Scientist: The target is a class I SAM-dependent methyltransferase from Shewanella: MTLPHSALLSRFETVLSNDSESCVLDLACGTGRNGRWFLQRGHRVSFLDIHTASLEAEFATNPNATIIRQDLESGEVNCLGSFDLVLVFNYLHRPLWPLIKQTVKPGGILVYQTFTWQQAKLGRPSNPAFLLEENELTTVFAGWHQLYYGEEVPEPITGNGAFKAGIICRKPME

The starting nanobody, numbered sequentially along its chain, is: DVQLVESGGGLVQPGGSLRLSCAASESILSIGLLAWYRQGPGEQRELVAVIFRYGYIEYADSVKGRFTISRDNAKNMVYLLMSNLRPEDTAVYYCNRGPNGPWGQGTQVTVSS

Structure prediction before any mutation:
Amino acid sequence: MTLPHSALLSRFETVLSNDSESCVLDLACGTGRNGRWFLQRGHRVSFLDIHTASLEAEFATNPNATIIRQDLESGEVNCLGSFDLVLVFNYLHRPLWPLIKQTVKPGGILVYQTFTWQQAKLGRPSNPAFLLEENELTTVFAGWHQLYYGEEVPEPITGNGAFKAGIICRKPME
Amino acid sequence: DVQLVESGGGLVQPGGSLRLSCAASESILSIGLLAWYRQGPGEQRELVAVIFRYGYIEYADSVKGRFTISRDNAKNMVYLLMSNLRPEDTAVYYCNRGPNGPWGQGTQVTVSS
């Protein structure tokens, strides 16, 4: 059973998937659950992760899929290409902020969602290096046009879900 | 409510140096990231430098190599050391916890011969 795509994608479908000619990067994508959502809508998608075995098993024969094996934390990554839409989910490596910004085309869109500092109470992830600080996404992308900012919390009764913050923003044309 | 007070601005010649200070009313480790912004005459406010709780630092391209952000946790202070100043660095400088208000009065830096 594959993991479902983020609800954030379907919630903002008309903004994110209004042109199937848009090229998408699913950065640090794991099994590619979010990039899959775009493939199903006719987009070309690049799936980038250090572990690519599951991506190869599912997507290797898809003509719209490109699989990129890359260690983003090696310190030797200077360019990832240029994309109309960049997805980053459940991944935080702060030295990568400049490269993430560079990878979005002028006028392109970034969708970024990952765990906040509050998630440490729930155990995983608990390392502060992997947890967003208060105001971090809005500060990092302050010069971009914000289409969405929101925070998620676990459901009070079931405990389902996680503490996350998410942003959808458009890179200035300049 | 965390209060942040900027100081250390002044008039300086091109090529000069200046250190700005941001005094926090609470422990800077408990309030998370702190950032310096600036607003020049007729311009939008822009991020200059940010320091995260865990020590990661990011600079605007226009100031890389010339400005250094640092902090003193014991004094609840964040600093911006500005070197090799240029006329285009003339602005009111603010420190804040994010890109949205409230904003303090800021501290004026004027780079002029």

Where does it sit?

Colleague: The structures are modeled, so read every effect on binding as a prediction, not a measurement. The nanobody covers the target's helical R94, P95, E136, T138 and T139 and nearby loops, including P128 and E133 to N135. It uses L33 in CDR1, residues 52 to 54 and 56 in CDR2, and R97 and P99 in CDR3.

Scientist: Each round makes replacements in the incumbent, the best nanobody so far. Judge F52->L: does binding drop?

Colleague: No, it is predicted to climb. Leucine keeps phenylalanine's packing on target E133 and E136 and adds R94, perhaps fitting better between their long side chains. It joins the incumbent.

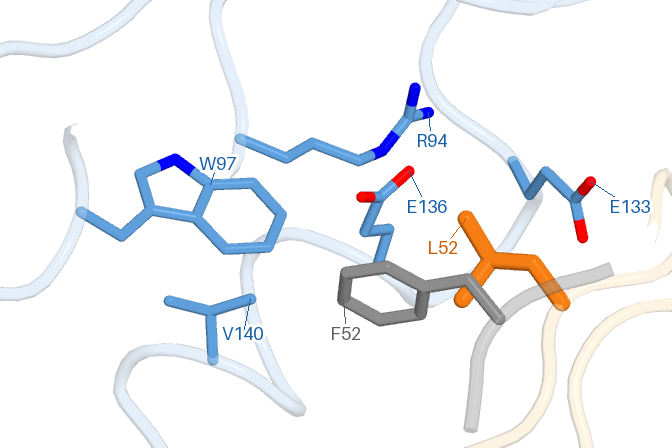
F52->L near target R94, E133 and E136, with the old side chain gray, the new orange and target residues blue. In every panel, a dashed line is a polar contact in that particular model; the discussion ignores those that don't recur across predictions.

Scientist: Rate L33->G with N100->T: helps, hurts or neutral?

Colleague: It hurts predicted binding badly, and no reliable complex emerges. L33 rests on target E136 and T139, while N100 has no consistent contact. Removing the leucine side chain is the likelier cause, though it isn't isolated.

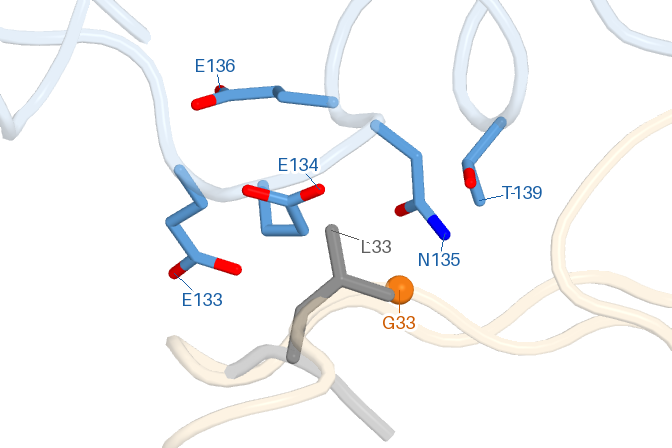
L33->G beside target E136 and T139.

Scientist: Against the incumbent, does L33->H improve binding?

Colleague: No, modeled binding declines. Histidine keeps that packing and hydrogen-bonds to target E133, E134 and T139, while binder R97 trades its backbone bond to target N135 for one to T139. The new bonds may not repay the cost of burying a polar ring.

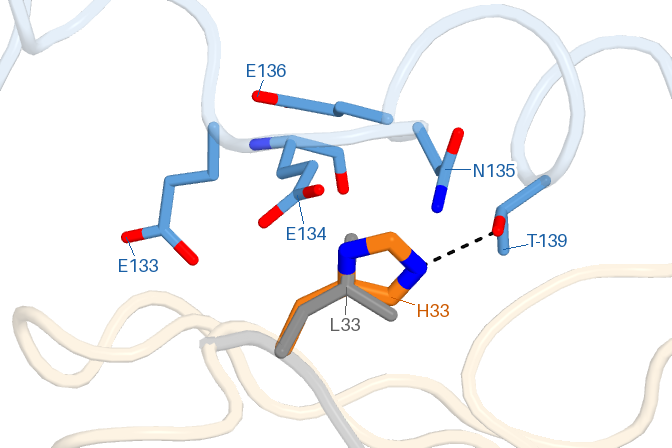
L33->H among target E133, E134, E136 and T139.

Scientist: With Y54->R and R97->D, is the binder less sticky?

Colleague: Yes, far less in the prediction, with no dependable placement. Y54 touches target R94, P128, A129 and E133, and binder R97 forms a salt bridge with target E134. Aspartate could repel E134, and the new arginine could repel R94.

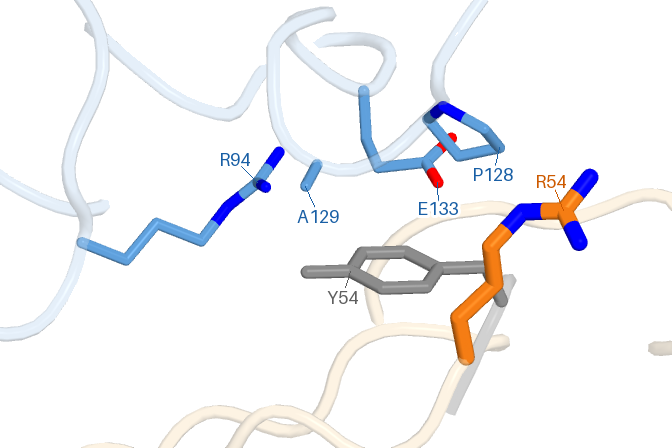
Y54->R near target R94, P128 and E133.

Scientist: Judge Y54->L with E58->I: does binding drop?

Colleague: No, it climbs sharply in the model, and both are carried forward. L54 gives up target R94 and A129 but keeps P128 and the backbone bond to E133. E58 has no lasting contact, whereas I58 grazes target W97 and V140. Binder L33 also gains target N135. Nonpolar side chains may suit both spots, but the credit can't be divided.

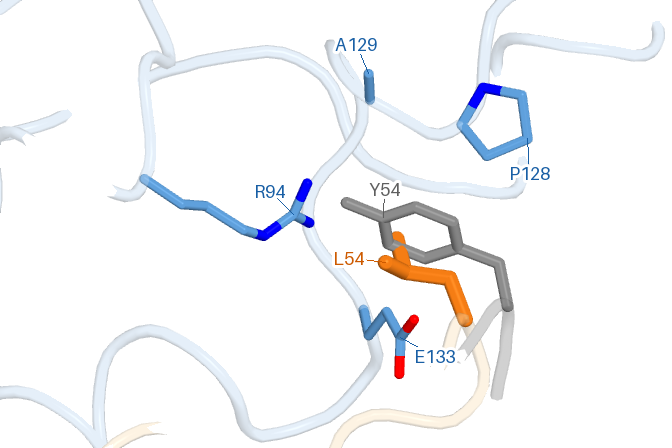
Y54->L near target R94, P128, A129 and E133.

Scientist: Rate L54->H with P99->L.

Colleague: It hurts predicted binding severely. H54 retains leucine's contacts and adds a hydrogen bond to target E133. Residue 99 shifts from target T138 to A142, and binder Y56 loses its bond to target R94's backbone. Giving up proline's rigidity may unsettle CDR3.

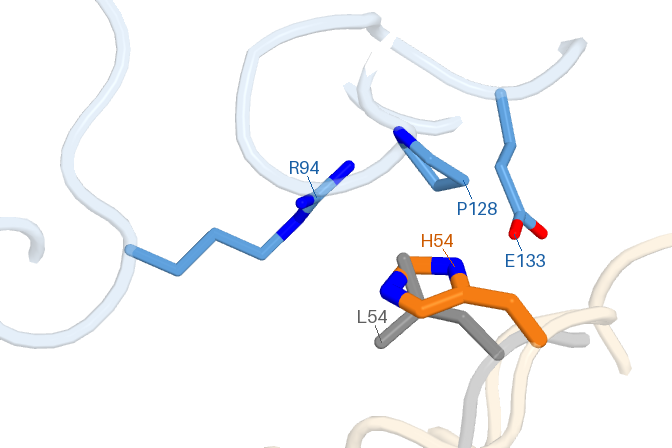
L54->H beside target P128 and E133.

Scientist: Do L52->I and G98->L improve on the incumbent?

Colleague: No, computed binding declines steeply. Isoleucine loses target E136, and binder R53 and L54 lose their backbone bonds to target E133, although R53 gains a salt bridge there. Residue 98 merely goes from brushing target T139 to brushing N135. Isoleucine's branching near the backbone may distort CDR2.

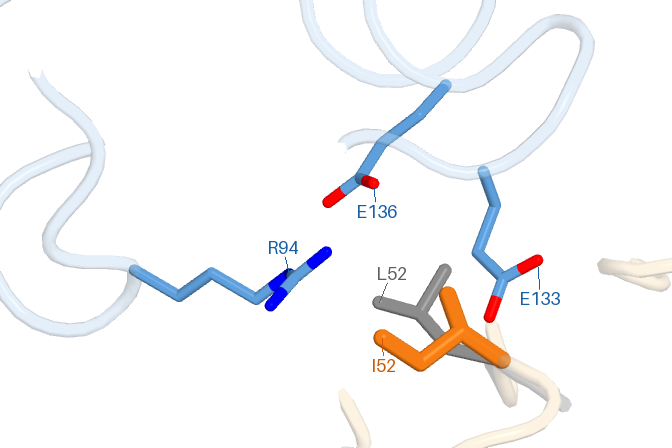
L52->I among target R94, E133 and E136.

Scientist: Does V50->Y, in CDR2, make it less sticky?

Colleague: Yes, it is expected to be much less sticky. Valine rests on target T139 alone, whereas tyrosine also reaches E136 and V140 and hydrogen-bonds to W97 and E136. But binder L33 and R97 lose their contacts with target N135, and Y56 its bond to R94. The ring probably crowds its neighbors out of place.

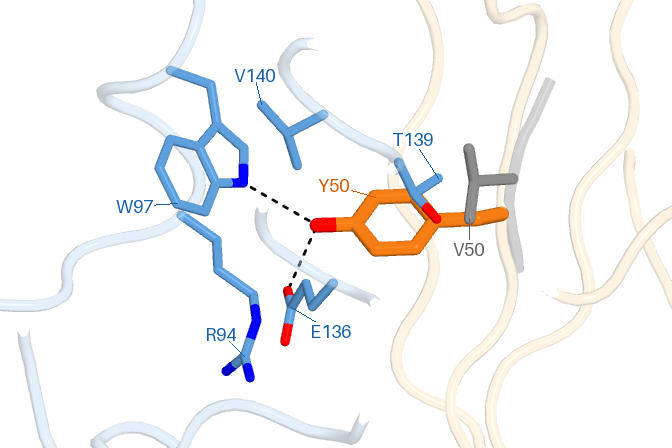
V50->Y near target W97, E136, T139 and V140.

Scientist: Judge Y56->F with G98->S: does binding drop?

Colleague: No, the prediction rises, and both enter the incumbent. F56 still lies on target R94 and P95, so tyrosine's bond to the R94 backbone looks dispensable. S98 skims target N135 instead of T139, and binder L47 loses target T139. These contacts don't explain the gain.

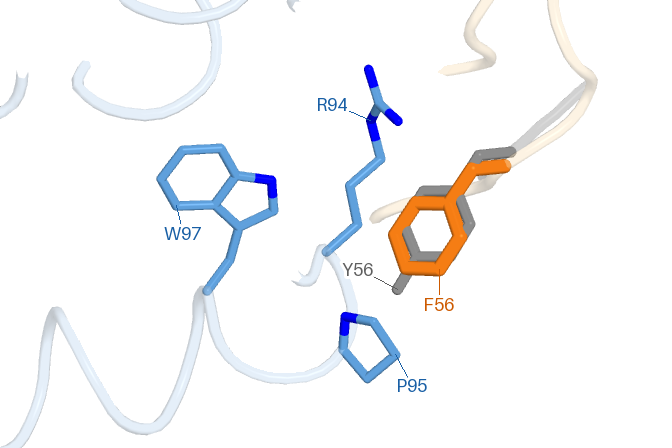
Y56->F against target R94 and P95.

Scientist: Rate L52->I with F56->W.

Colleague: It hurts in the model. Tryptophan covers the same target residues as phenylalanine. I52 again loses target E136, and binder R53 again gains a salt bridge while both CDR2 backbone bonds to target E133 disappear. The repetition points toward isoleucine, without clearing tryptophan.

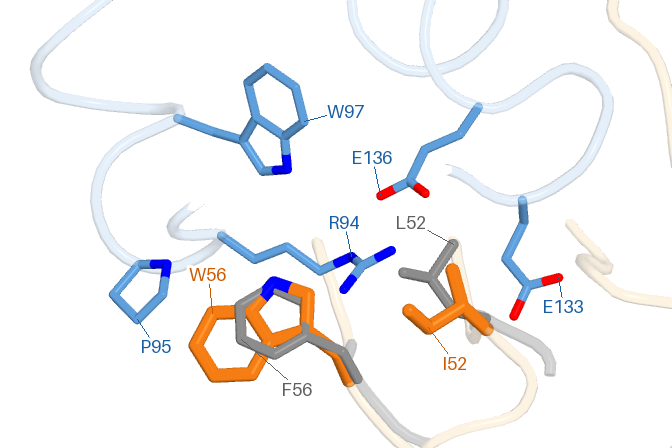
L52->I and F56->W near target R94, P95, E133 and E136.

Scientist: Is binding improved by L54->H with P99->N?

Colleague: No, predicted binding falls. H54 adds its hydrogen bond to target E133 but leaves P128, and N99 exchanges target T138 and T139 for A142. Both histidine variants at 54 also remove the proline, so the two effects stay entangled.

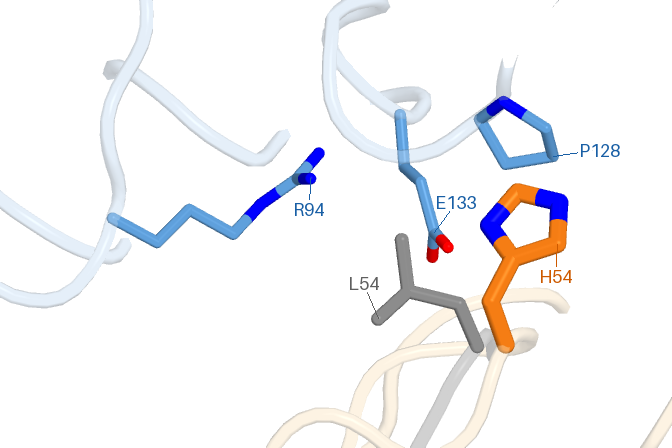
L54->H near target P128 and E133.

Scientist: With L33->F and S98->L, is it less sticky?

Colleague: Yes, far less by prediction, and the model finds no convincing arrangement. L33 nestles against target N135, E136 and T139, where phenylalanine may not fit. Leucine may also be too bulky where S98 skims N135.

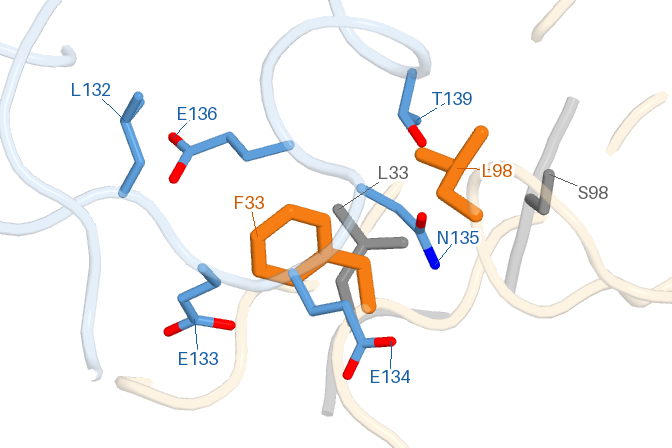
L33->F and S98->L, overlaid on the incumbent's pose, near target N135, E136 and T139.

Scientist: Judge L54->W with F56->E: does binding drop?

Colleague: Yes, modeled binding drops heavily. W54 keeps leucine's contacts and adds packing on target E133. E56 forms a salt bridge with target R94 but abandons P95. A charge pair may be a poor exchange for a ring covering both, though tryptophan's bulk could contribute.

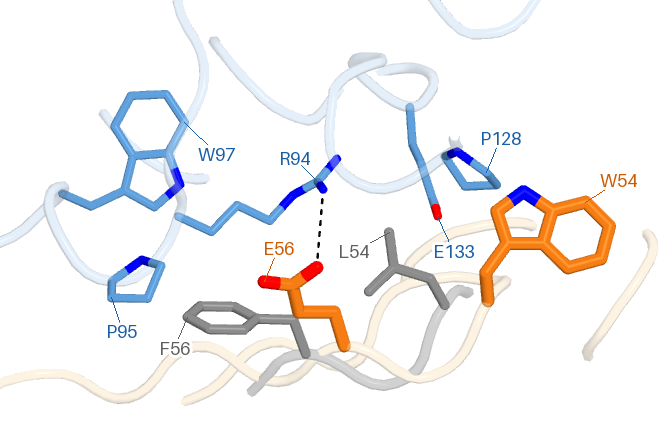
L54->W and F56->E near target R94, P95, P128 and E133.

Scientist: Rate L52->F with L54->Y.

Colleague: Restoring these starting residues hurts predicted binding greatly. F52 touches the same target residues as leucine, while Y54 keeps P128 but loses the backbone bond to E133. Binder L33 gains such a bond and loses target N135. As in the first round, leucine seems the better shape at 52.

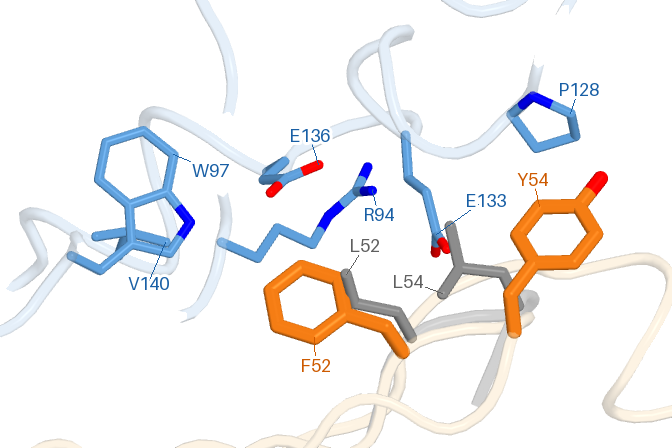
L52->F and L54->Y among target R94, P128, E133 and E136.

Scientist: Does L52->K with I58->Y improve binding?

Colleague: No, computed binding declines drastically, with no trustworthy pose. Lysine might seem to suit target E133 and E136, but it would put a charge beside R94, where leucine packs. Tyrosine could also crowd target W97 and V140, which I58 only grazes.

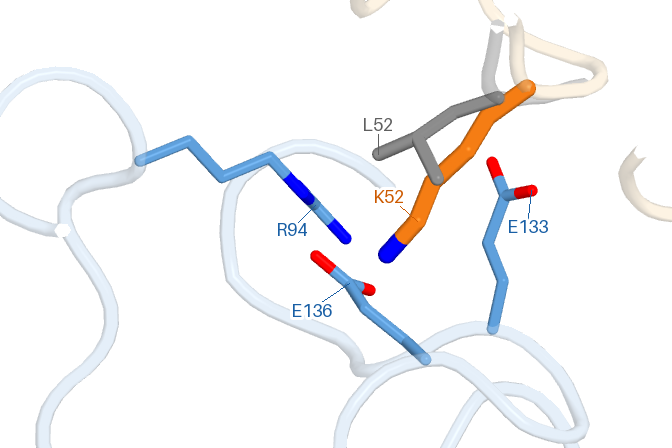
L52->K, overlaid on the incumbent's pose, near target R94, E133 and E136.

Scientist: With G32->R and S98->N, is it less sticky?

Colleague: Yes, it is predicted to be less sticky. In CDR1, G32 scarcely meets target E133, whereas arginine forms a salt bridge with it and also lies against W117 and E134. N98 settles onto target N135. However, binder L33 loses N135, L52 loses E136 and R53 loses its backbone bond to E133, which may outweigh the additions.

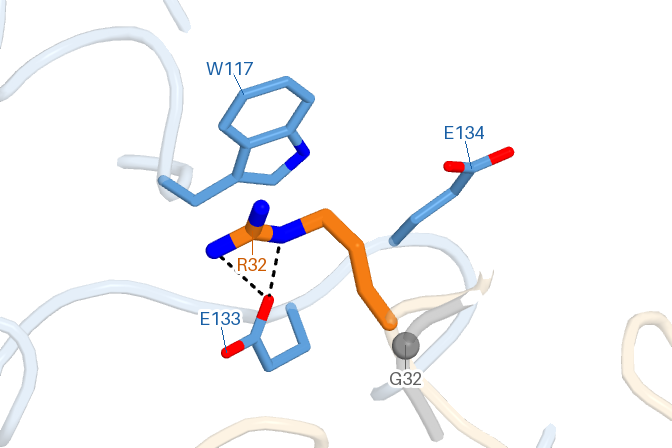
G32->R beside target W117, E133 and E134.

Scientist: Which design is best overall?

Colleague: The one carrying F52->L, Y54->L, Y56->F, E58->I and G98->S. It has a confidently modeled interface and is predicted to bind far better than the start: DVQLVESGGGLVQPGGSLRLSCAASESILSIGLLAWYRQGPGEQRELVAVILRLGFIIYADSVKGRFTISRDNAKNMVYLLMSNLRPEDTAVYYCNRSPNGPWGQGTQVTVSS

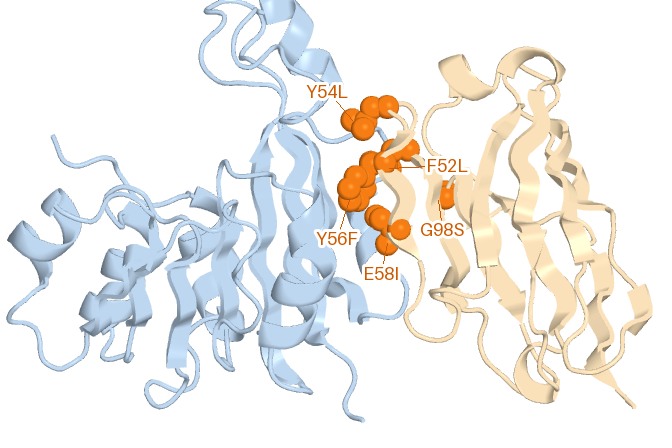
The final complex, with the target pale blue, the binder pale orange and side chains that differ from the start as orange spheres.

Scientist: What does this target want from a binder?

Colleague: The predictions favor modestly sized nonpolar side chains, even beside charged target residues. That means leucine at 33 on the target's N135, E136 and T139, valine at 50 on T139, leucine at 52 among R94, E133 and E136, and leucine at 54 on P128. Phenylalanine at 56 covers target R94 and P95, and proline at 99 covers T138 and T139. Isoleucine at 58 and serine at 98 sit at the rim, their own contributions unresolved.

The favored design also keeps backbone bonds from binder 53 and 54 to target E133, and binder R97's hold on target E134 and N135. The predictions argue against histidine at 33, tyrosine at 50 and phenylalanine at 52. From paired replacements, they also caution against isoleucine at 52, leucine at 98 and removing P99. Avoid adding hydrogen bonds or salt bridges at the expense of existing packing and backbone bonds.